Interviewer: What is the target, and where does the binder sit on it?

Designer: The target is a bacterial RNA pyrophosphohydrolase. The site is mostly loops, with parts of helices and strands, and it mixes hydrophobic and charged side chains. The binder is a helical miniprotein of 87 residues. Every structure and every effect on binding here is computed, not measured.

Interviewer: The target sequence is: MTPQPPLSAAGLPYRQGVGIMLINARGQVFVARRLDSPEAWQMPQGGIDAGEDPETAAWREMEEEIGTRNALLLGETAGWLGYDLPEELRGRLWGGRFQGQRQKWFAFRFTGQDADINLATAHPEFDAWRWVDVDTLVALIVPFKRPVYEQVVAELAGFAVPQPA

The starting binder is: SEEEADRADVRMVREFIRFVREYIRMLRRGDPFDDDRIVELLRRAYYYLRGVEESGRRPSGELRRLMRELRRLAEELLELVIEANRR

Here is the predicted structure of the unmutated complex.
Amino acid sequence: MTPQPPLSAAGLPYRQGVGIMLINARGQVFVARRLDSPEAWQMPQGGIDAGEDPETAAWREMEEEIGTRNALLLGETAGWLGYDLPEELRGRLWGGRFQGQRQKWFAFRFTGQDADINLATAHPEFDAWRWVDVDTLVALIVPFKRPVYEQVVAELAGFAVPQPA
Amino acid sequence: SEEEADRADVRMVREFIRFVREYIRMLRRGDPFDDDRIVELLRRAYYYLRGVEESGRRPSGELRRLMRELRRLAEELLELVIEANRR
Repeated sequence: MTPQPPLSAAGLPYRQGVGIMLINARGQVFVARRLDSPEAWQMPQGGIDAGEDPETAAWREMEEEIGTRNALLLGETAGWLGYDLPEELRGRLWGGRFQGQRQKWFAFRFTGQDADINLATAHPEFDAWRWVDVDTLVALIVPFKRPVYEQVVAELAGFAVPQPA
Repeated sequence: SEEEADRADVRMVREFIRFVREYIRMLRRGDPFDDDRIVELLRRAYYYLRGVEESGRRPSGELRRLMRELRRLAEELLELVIEANRR
């Protein structure tokens, strides 16, 4: 059985998902711009399907969002990382069933070429992408996601190094 | 400058309004929607408005009007999503 995020103190669960730190041969990290929000640069992320384990979800989300699975798994965060919804939205979104979101994050080494990246997937999520230095991620992400990104960087940035020959 | 920051906020709030209006039209038509994308847009919009309010800068009259409009539209979208998820 796939581990589930813990219930909150209020009894409402967190919506579970995964995030992806995709690292190229130069040690740079993939970010993409969401097409559904203004100026929304981020690392790829997505929900875990019913009955799906987090690692499987990470592979599926990679293919669904950036069009490739040409990668090798390097590691994952030790636990669930997340944030609550803003108070205005709490109890009102996701059918009122969740108070926030929690994610497992996975580091992957990209083993393909830049041309393998294809944002024109069946249900496109992004309209632009780039490689960035890992030390720019916290400043790039929207403020309410920064505590999660700080922890993801703390746990996974050791992988964001050039690939040995 | 404060004027440059205000103009940047005006542009960003107008962009949020555009995205929110499109989702409102989509839900009113009964089109299928991705709940997670709407949640992300609403979180970003509410936190953006909070950031402007907490900046310590005095917003222009135009920015204040646009922020009020975005807040109204975001609430409308939220109500539509809630209703759609009951179906």

Substitutions always refer to the binder. What happens with Phe19Leu?

Designer: Phe19, in the first helix, lies against the target loop of Asp36, Ser37 and Pro38. With leucine, predicted binding is far weaker, and the binder cannot be placed reliably. The broad aromatic ring may support this loop in a way the smaller side chain cannot.

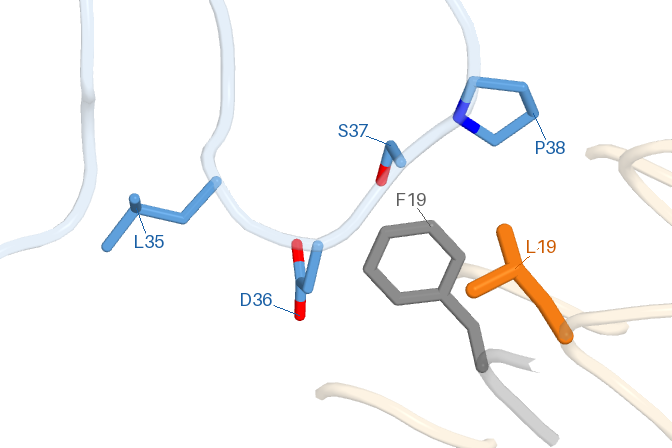
Phe19Leu is shown with the old side chain in gray, the new one in orange and target residues Leu35 to Pro38 in blue. Each close-up shows one of several predicted models, with close polar atoms joined by dashes; a bond that most other predictions lack is treated as absent in the text.

Interviewer: And Tyr47Gly, in the second helix?

Designer: Tyr47 rests on the target's Pro86 and Phe144. Computed binding goes down sharply, leaving no trustworthy pose to inspect. Glycine removes the ring and tends to loosen helices, and either effect could contribute.

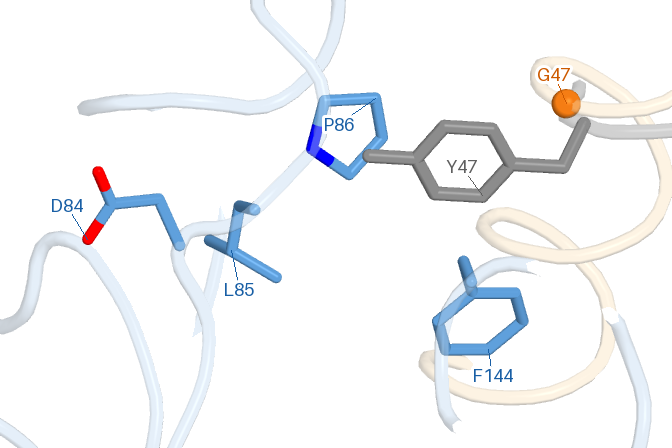
Tyr47Gly is overlaid on the earlier design's pose, beside target Asp84, Leu85, Pro86 and Phe144.

Interviewer: What does Asp36Ile do?

Designer: The binder's Asp36 forms a salt bridge with target Arg15 and a hydrogen bond with target Trp94. This variant ranks lower than the start. Isoleucine touches both partners, and target Gln101 too, but can make neither polar interaction. The binder's Asp35 picks up a salt bridge to Arg15, which apparently does not make up the loss.

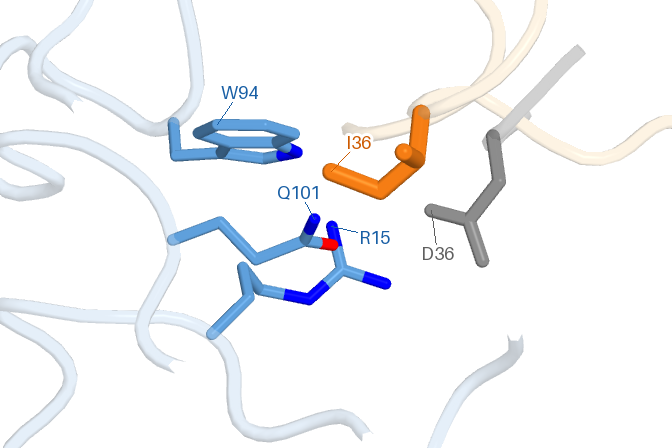
Asp36Ile appears with target Arg15, Trp94 and Gln101.

Interviewer: How about its neighbor, with Asp35Trp?

Designer: Asp35 sits against target Trp94. The substitution is predicted to diminish binding. The new ring meets the same residue and finds no further partner, while the binder's Asp36 loses its hydrogen bond to Trp94. The bulk may be disturbing that neighboring interaction.

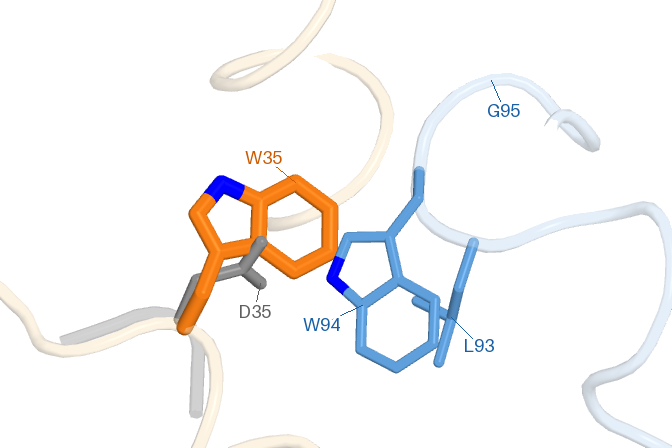
Asp35Trp is drawn near target Leu93, Trp94 and Gly95.

Interviewer: What about Arg44Trp?

Designer: Arg44 touches the target's Ala40, Val142 and Phe144 and hydrogen-bonds to its Gln42, but also lies near the like charges of target Arg34 and Lys145. Computed binding is about the same, so arginine stays. Tryptophan keeps only the Phe144 contact. Relief from repulsion may roughly cancel the lost interactions.

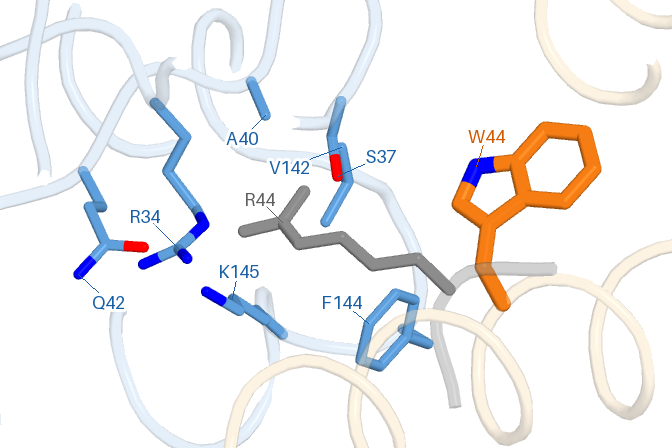
Arg44Trp is shown among target residues including Arg34, Gln42, Phe144 and Lys145.

Interviewer: How does Leu41Pro fare?

Designer: Leu41 leans on target Ser37 from the middle of the second helix. The variant is predicted to bind much more weakly. Proline has no consistent target contact, and the binder shifts, with its first helix giving up contacts at target Pro38 and gaining others at Pro143 and Phe144. Proline lacks the backbone hydrogen a helix needs, so it probably distorts the main binding helix.

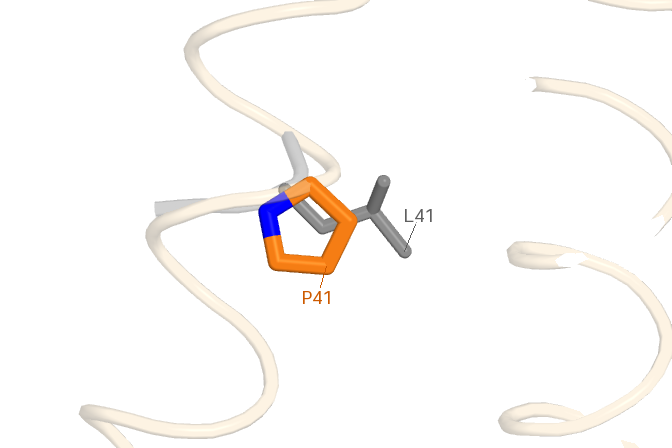
Leu41Pro is shown with the earlier binder overlaid on the variant's pose and no target residue near enough to draw.

Interviewer: And Arg37Trp?

Designer: Arg37 contacts target Asp36 and Glu125 and hydrogen-bonds to the backbone of target His123 and Pro124. This variant ranks far below the start. The tryptophan lands on a different patch of the target, touching Arg34, Ala40, Val142, Phe144 and Lys145 and hydrogen-bonding to Gln42. The binder's Arg43 also loses hold of target Gln101 and Phe144. In this sequence context, the substitution seems to unsettle the wider docking arrangement.

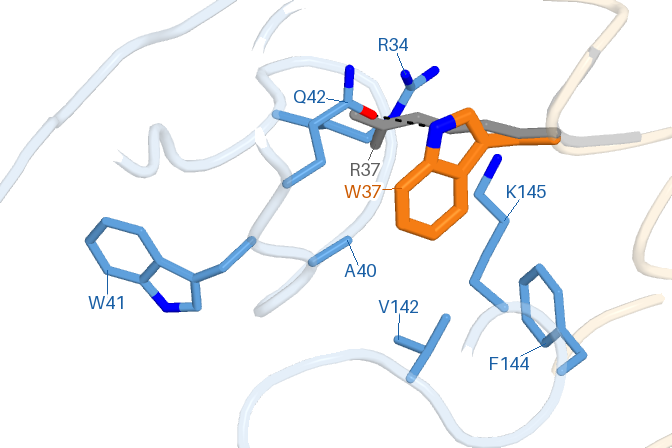
Arg37Trp is shown near target Arg34, Gln42, Phe144 and Lys145, with the earlier binder overlaid on the variant's pose.

Interviewer: What does Phe19Val give?

Designer: It again replaces the ring lying along target Asp36, Ser37 and Pro38. Computed binding drops steeply, and the binder's placement becomes uncertain. Taken with leucine, this suggests that being hydrophobic is not enough here, and that the ring's size or flatness matters.

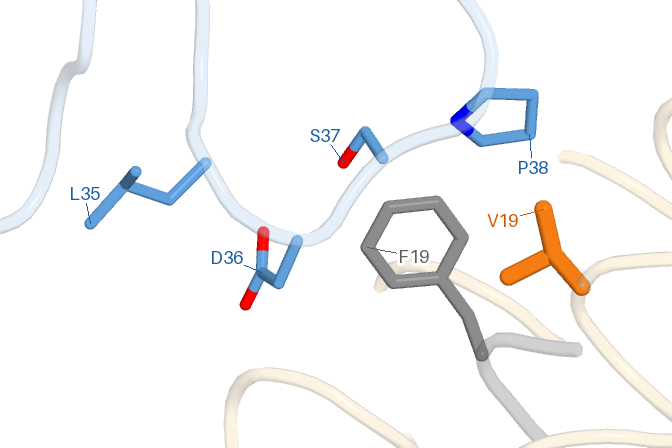
Phe19Val appears beside target Leu35, Asp36, Ser37 and Pro38.

Interviewer: What about Arg43Thr?

Designer: Arg43 lies against the target's Tyr83, Leu85, Pro86 and Phe144, hydrogen-bonds to its Gln101, and comes close to its positively charged Lys145. Predicted binding is stronger with threonine, and this becomes the best design so far. Thr43 keeps only Pro86 and Phe144. The binder's Arg44 trades its hydrogen bond to target Gln42 for bonds to target Ser37 and the Pro38 backbone, and binder Val81 reaches target Leu93. A small, uncharged side chain may let the helix settle better while easing repulsion from Lys145.

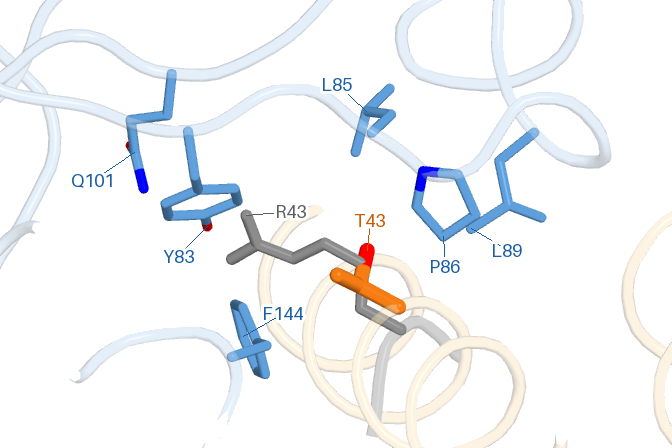
Arg43Thr is drawn with target Tyr83, Leu85, Pro86, Leu89, Gln101 and Phe144.

Interviewer: With Thr43 carried forward, what does Tyr46Val do?

Designer: Tyr46 now covers target Pro86, Glu88 and Leu89. The ranking hardly moves, and tyrosine stays. Valine loses Glu88 but still touches Pro86 and Leu89, so that hydrophobic contact may be most of what the position needs.

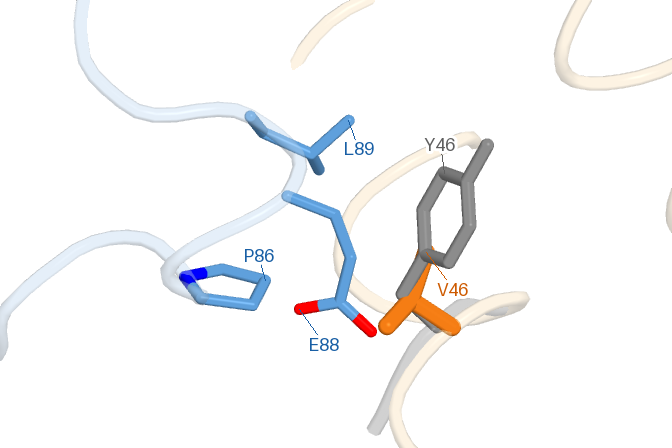
Tyr46Val is shown next to target Pro86, Glu88 and Leu89.

Interviewer: And Ile82Glu, in the third helix?

Designer: Ile82 touches target Arg92. Predicted binding is essentially unchanged, so the substitution is not kept. Glutamate preserves the contact and adds a salt bridge to Arg92, while binder Val81 loses target Leu93. Salt bridges at an interface's edge often yield little because water competes for both charges, which may apply here.

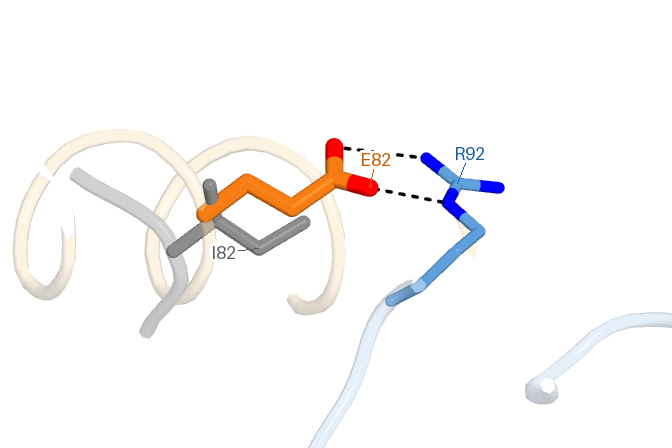
Ile82Glu appears with target Arg92.

Interviewer: How does Glu15Met compare?

Designer: Glu15, in the first helix, rests against target Pro38. The variant ranks about level with the best design so far, which stays as it is. Methionine touches Pro38 and also target Glu39, but the binder's Met12 loses Glu39, so the contact may simply change hands.

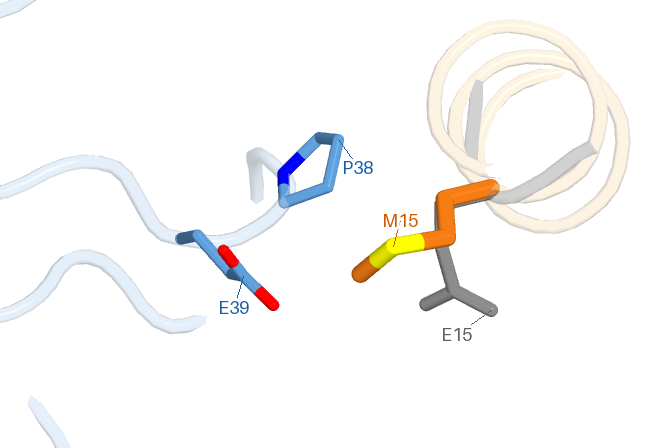
Glu15Met is drawn beside target Pro38 and Glu39.

Interviewer: What happens with Thr43Ile?

Designer: Thr43 sits on target Pro86 and Phe144. Computed binding goes down, so threonine remains. Isoleucine keeps those partners and adds target Tyr83, Leu85 and Leu89, while binder Val81 loses target Leu93. Both arginine and isoleucine reach more of this patch than threonine, yet rank below it. That suggests a small, somewhat polar residue suits the overall fit better than one that fills more space.

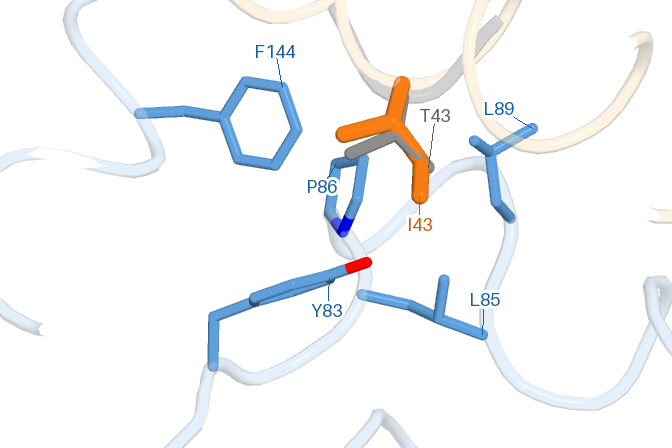
Thr43Ile is shown among target Tyr83, Leu85, Pro86, Leu89 and Phe144.

Interviewer: What does Arg37Trp do in the design that carries Thr43?

Designer: Here Arg37 makes a salt bridge with target Asp36, along with its hydrogen bonds to the backbone of target His123 and Pro124. This time predicted binding holds about steady, and arginine is retained. Tryptophan stays in the same neighborhood, against target Leu35, Asp36, Pro124 and Glu125. Thr43 may steady the pose enough for ring contacts to replace the polar ones. The same substitution can thus fare very differently when just one other position differs.

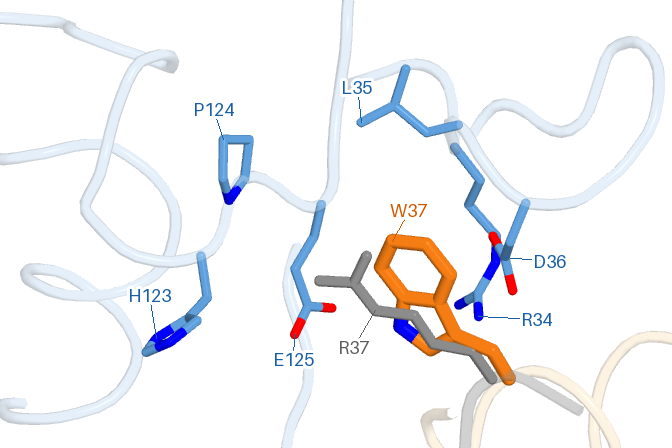
Arg37Trp appears with target Arg34 to Asp36 and His123 to Glu125.

Interviewer: And Asp35Met?

Designer: In this design Asp35 only grazes target Trp94. There is no clear change in computed binding, and aspartate stays. Methionine merely brushes target Leu93 and Trp94. The position seems peripheral, and a flexible chain may avoid the disturbance seen with tryptophan, although that variant also has a different residue at position 43.

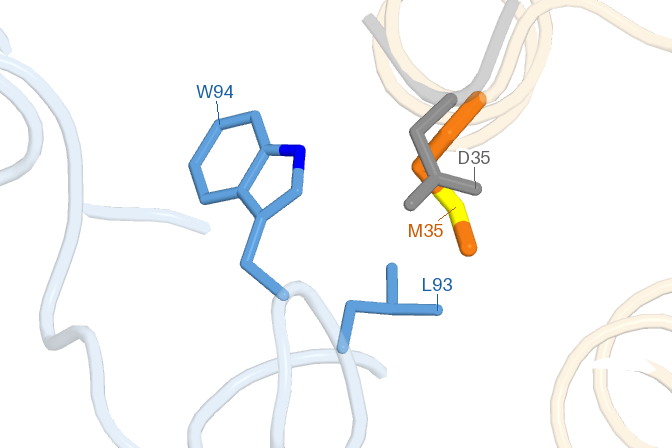
Asp35Met is drawn near target Leu93 and Trp94.

Interviewer: How about Val39Leu?

Designer: Val39 nestles against target Leu93 and Trp94. Leucine is predicted to boost binding, and it is carried forward. It keeps both contacts and extends to target Leu85, so its extra reach probably fills this hydrophobic patch better. The binder's Arg44 also returns to its hydrogen bond with target Gln42, which suggests that its earlier rearrangement is not essential.

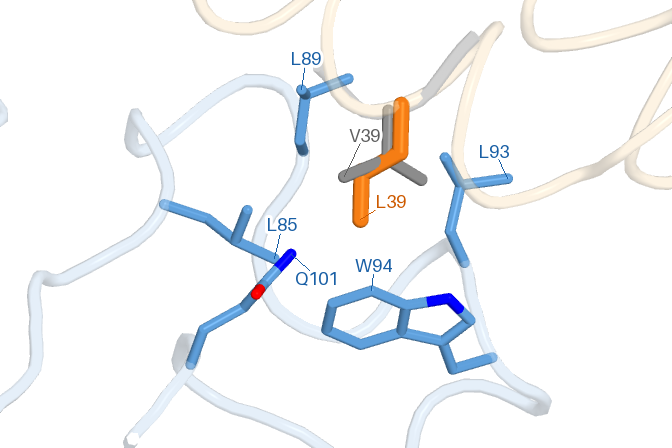
Val39Leu is shown with target Leu85, Leu89, Leu93, Trp94 and Gln101.

Interviewer: Which design ranks highest overall?

Designer: The one with Val39Leu+Arg43Thr. It is predicted to bind far more tightly than the start, and its interface is modelled with confidence.

Its sequence is: SEEEADRADVRMVREFIRFVREYIRMLRRGDPFDDDRILELLTRAYYYLRGVEESGRRPSGELRRLMRELRRLAEELLELVIEANRR

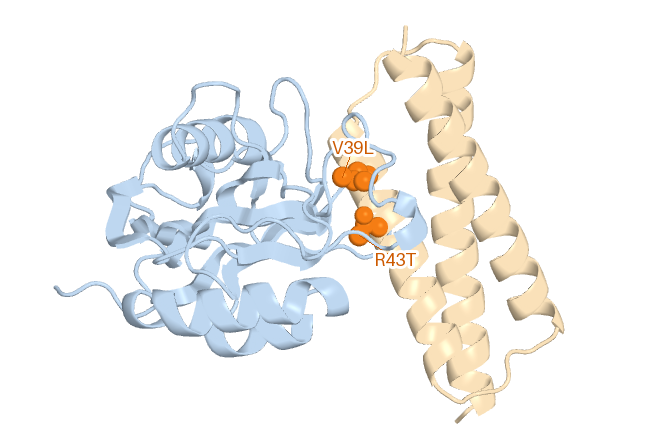
The whole complex is shown with the target in pale blue, the binder in pale orange, and the binder's Leu39 and Thr43 as orange spheres.

Interviewer: So what does this target want from a binder?

Designer: The predictions favor an unbroken second helix carrying most of the interface. On it, they favor leucine at 39 against target Leu85, Leu93 and Trp94, a small threonine at 43, and tyrosine at 47 over target Pro86 and Phe144, though glycine is the only comparison there. They also favor aspartate at binder position 36, paired with target Arg15 and Trp94, and an aromatic ring at binder position 19 against the target loop around Pro38.

Binder Glu40 and Glu75 pair with target Lys145 and Arg92 respectively, and binder Leu78 lies on target Leu89 and Leu93, but no variant tests them. Binder positions 15, 44, 46 and 82 each tolerate the substitution tried, 35 accepts methionine, and 37 accepts tryptophan only alongside Thr43. The predictions argue against proline or glycine within the main helix, smaller aliphatic residues at 19, tryptophan at 35 and larger residues at 43, even when they touch more of the target.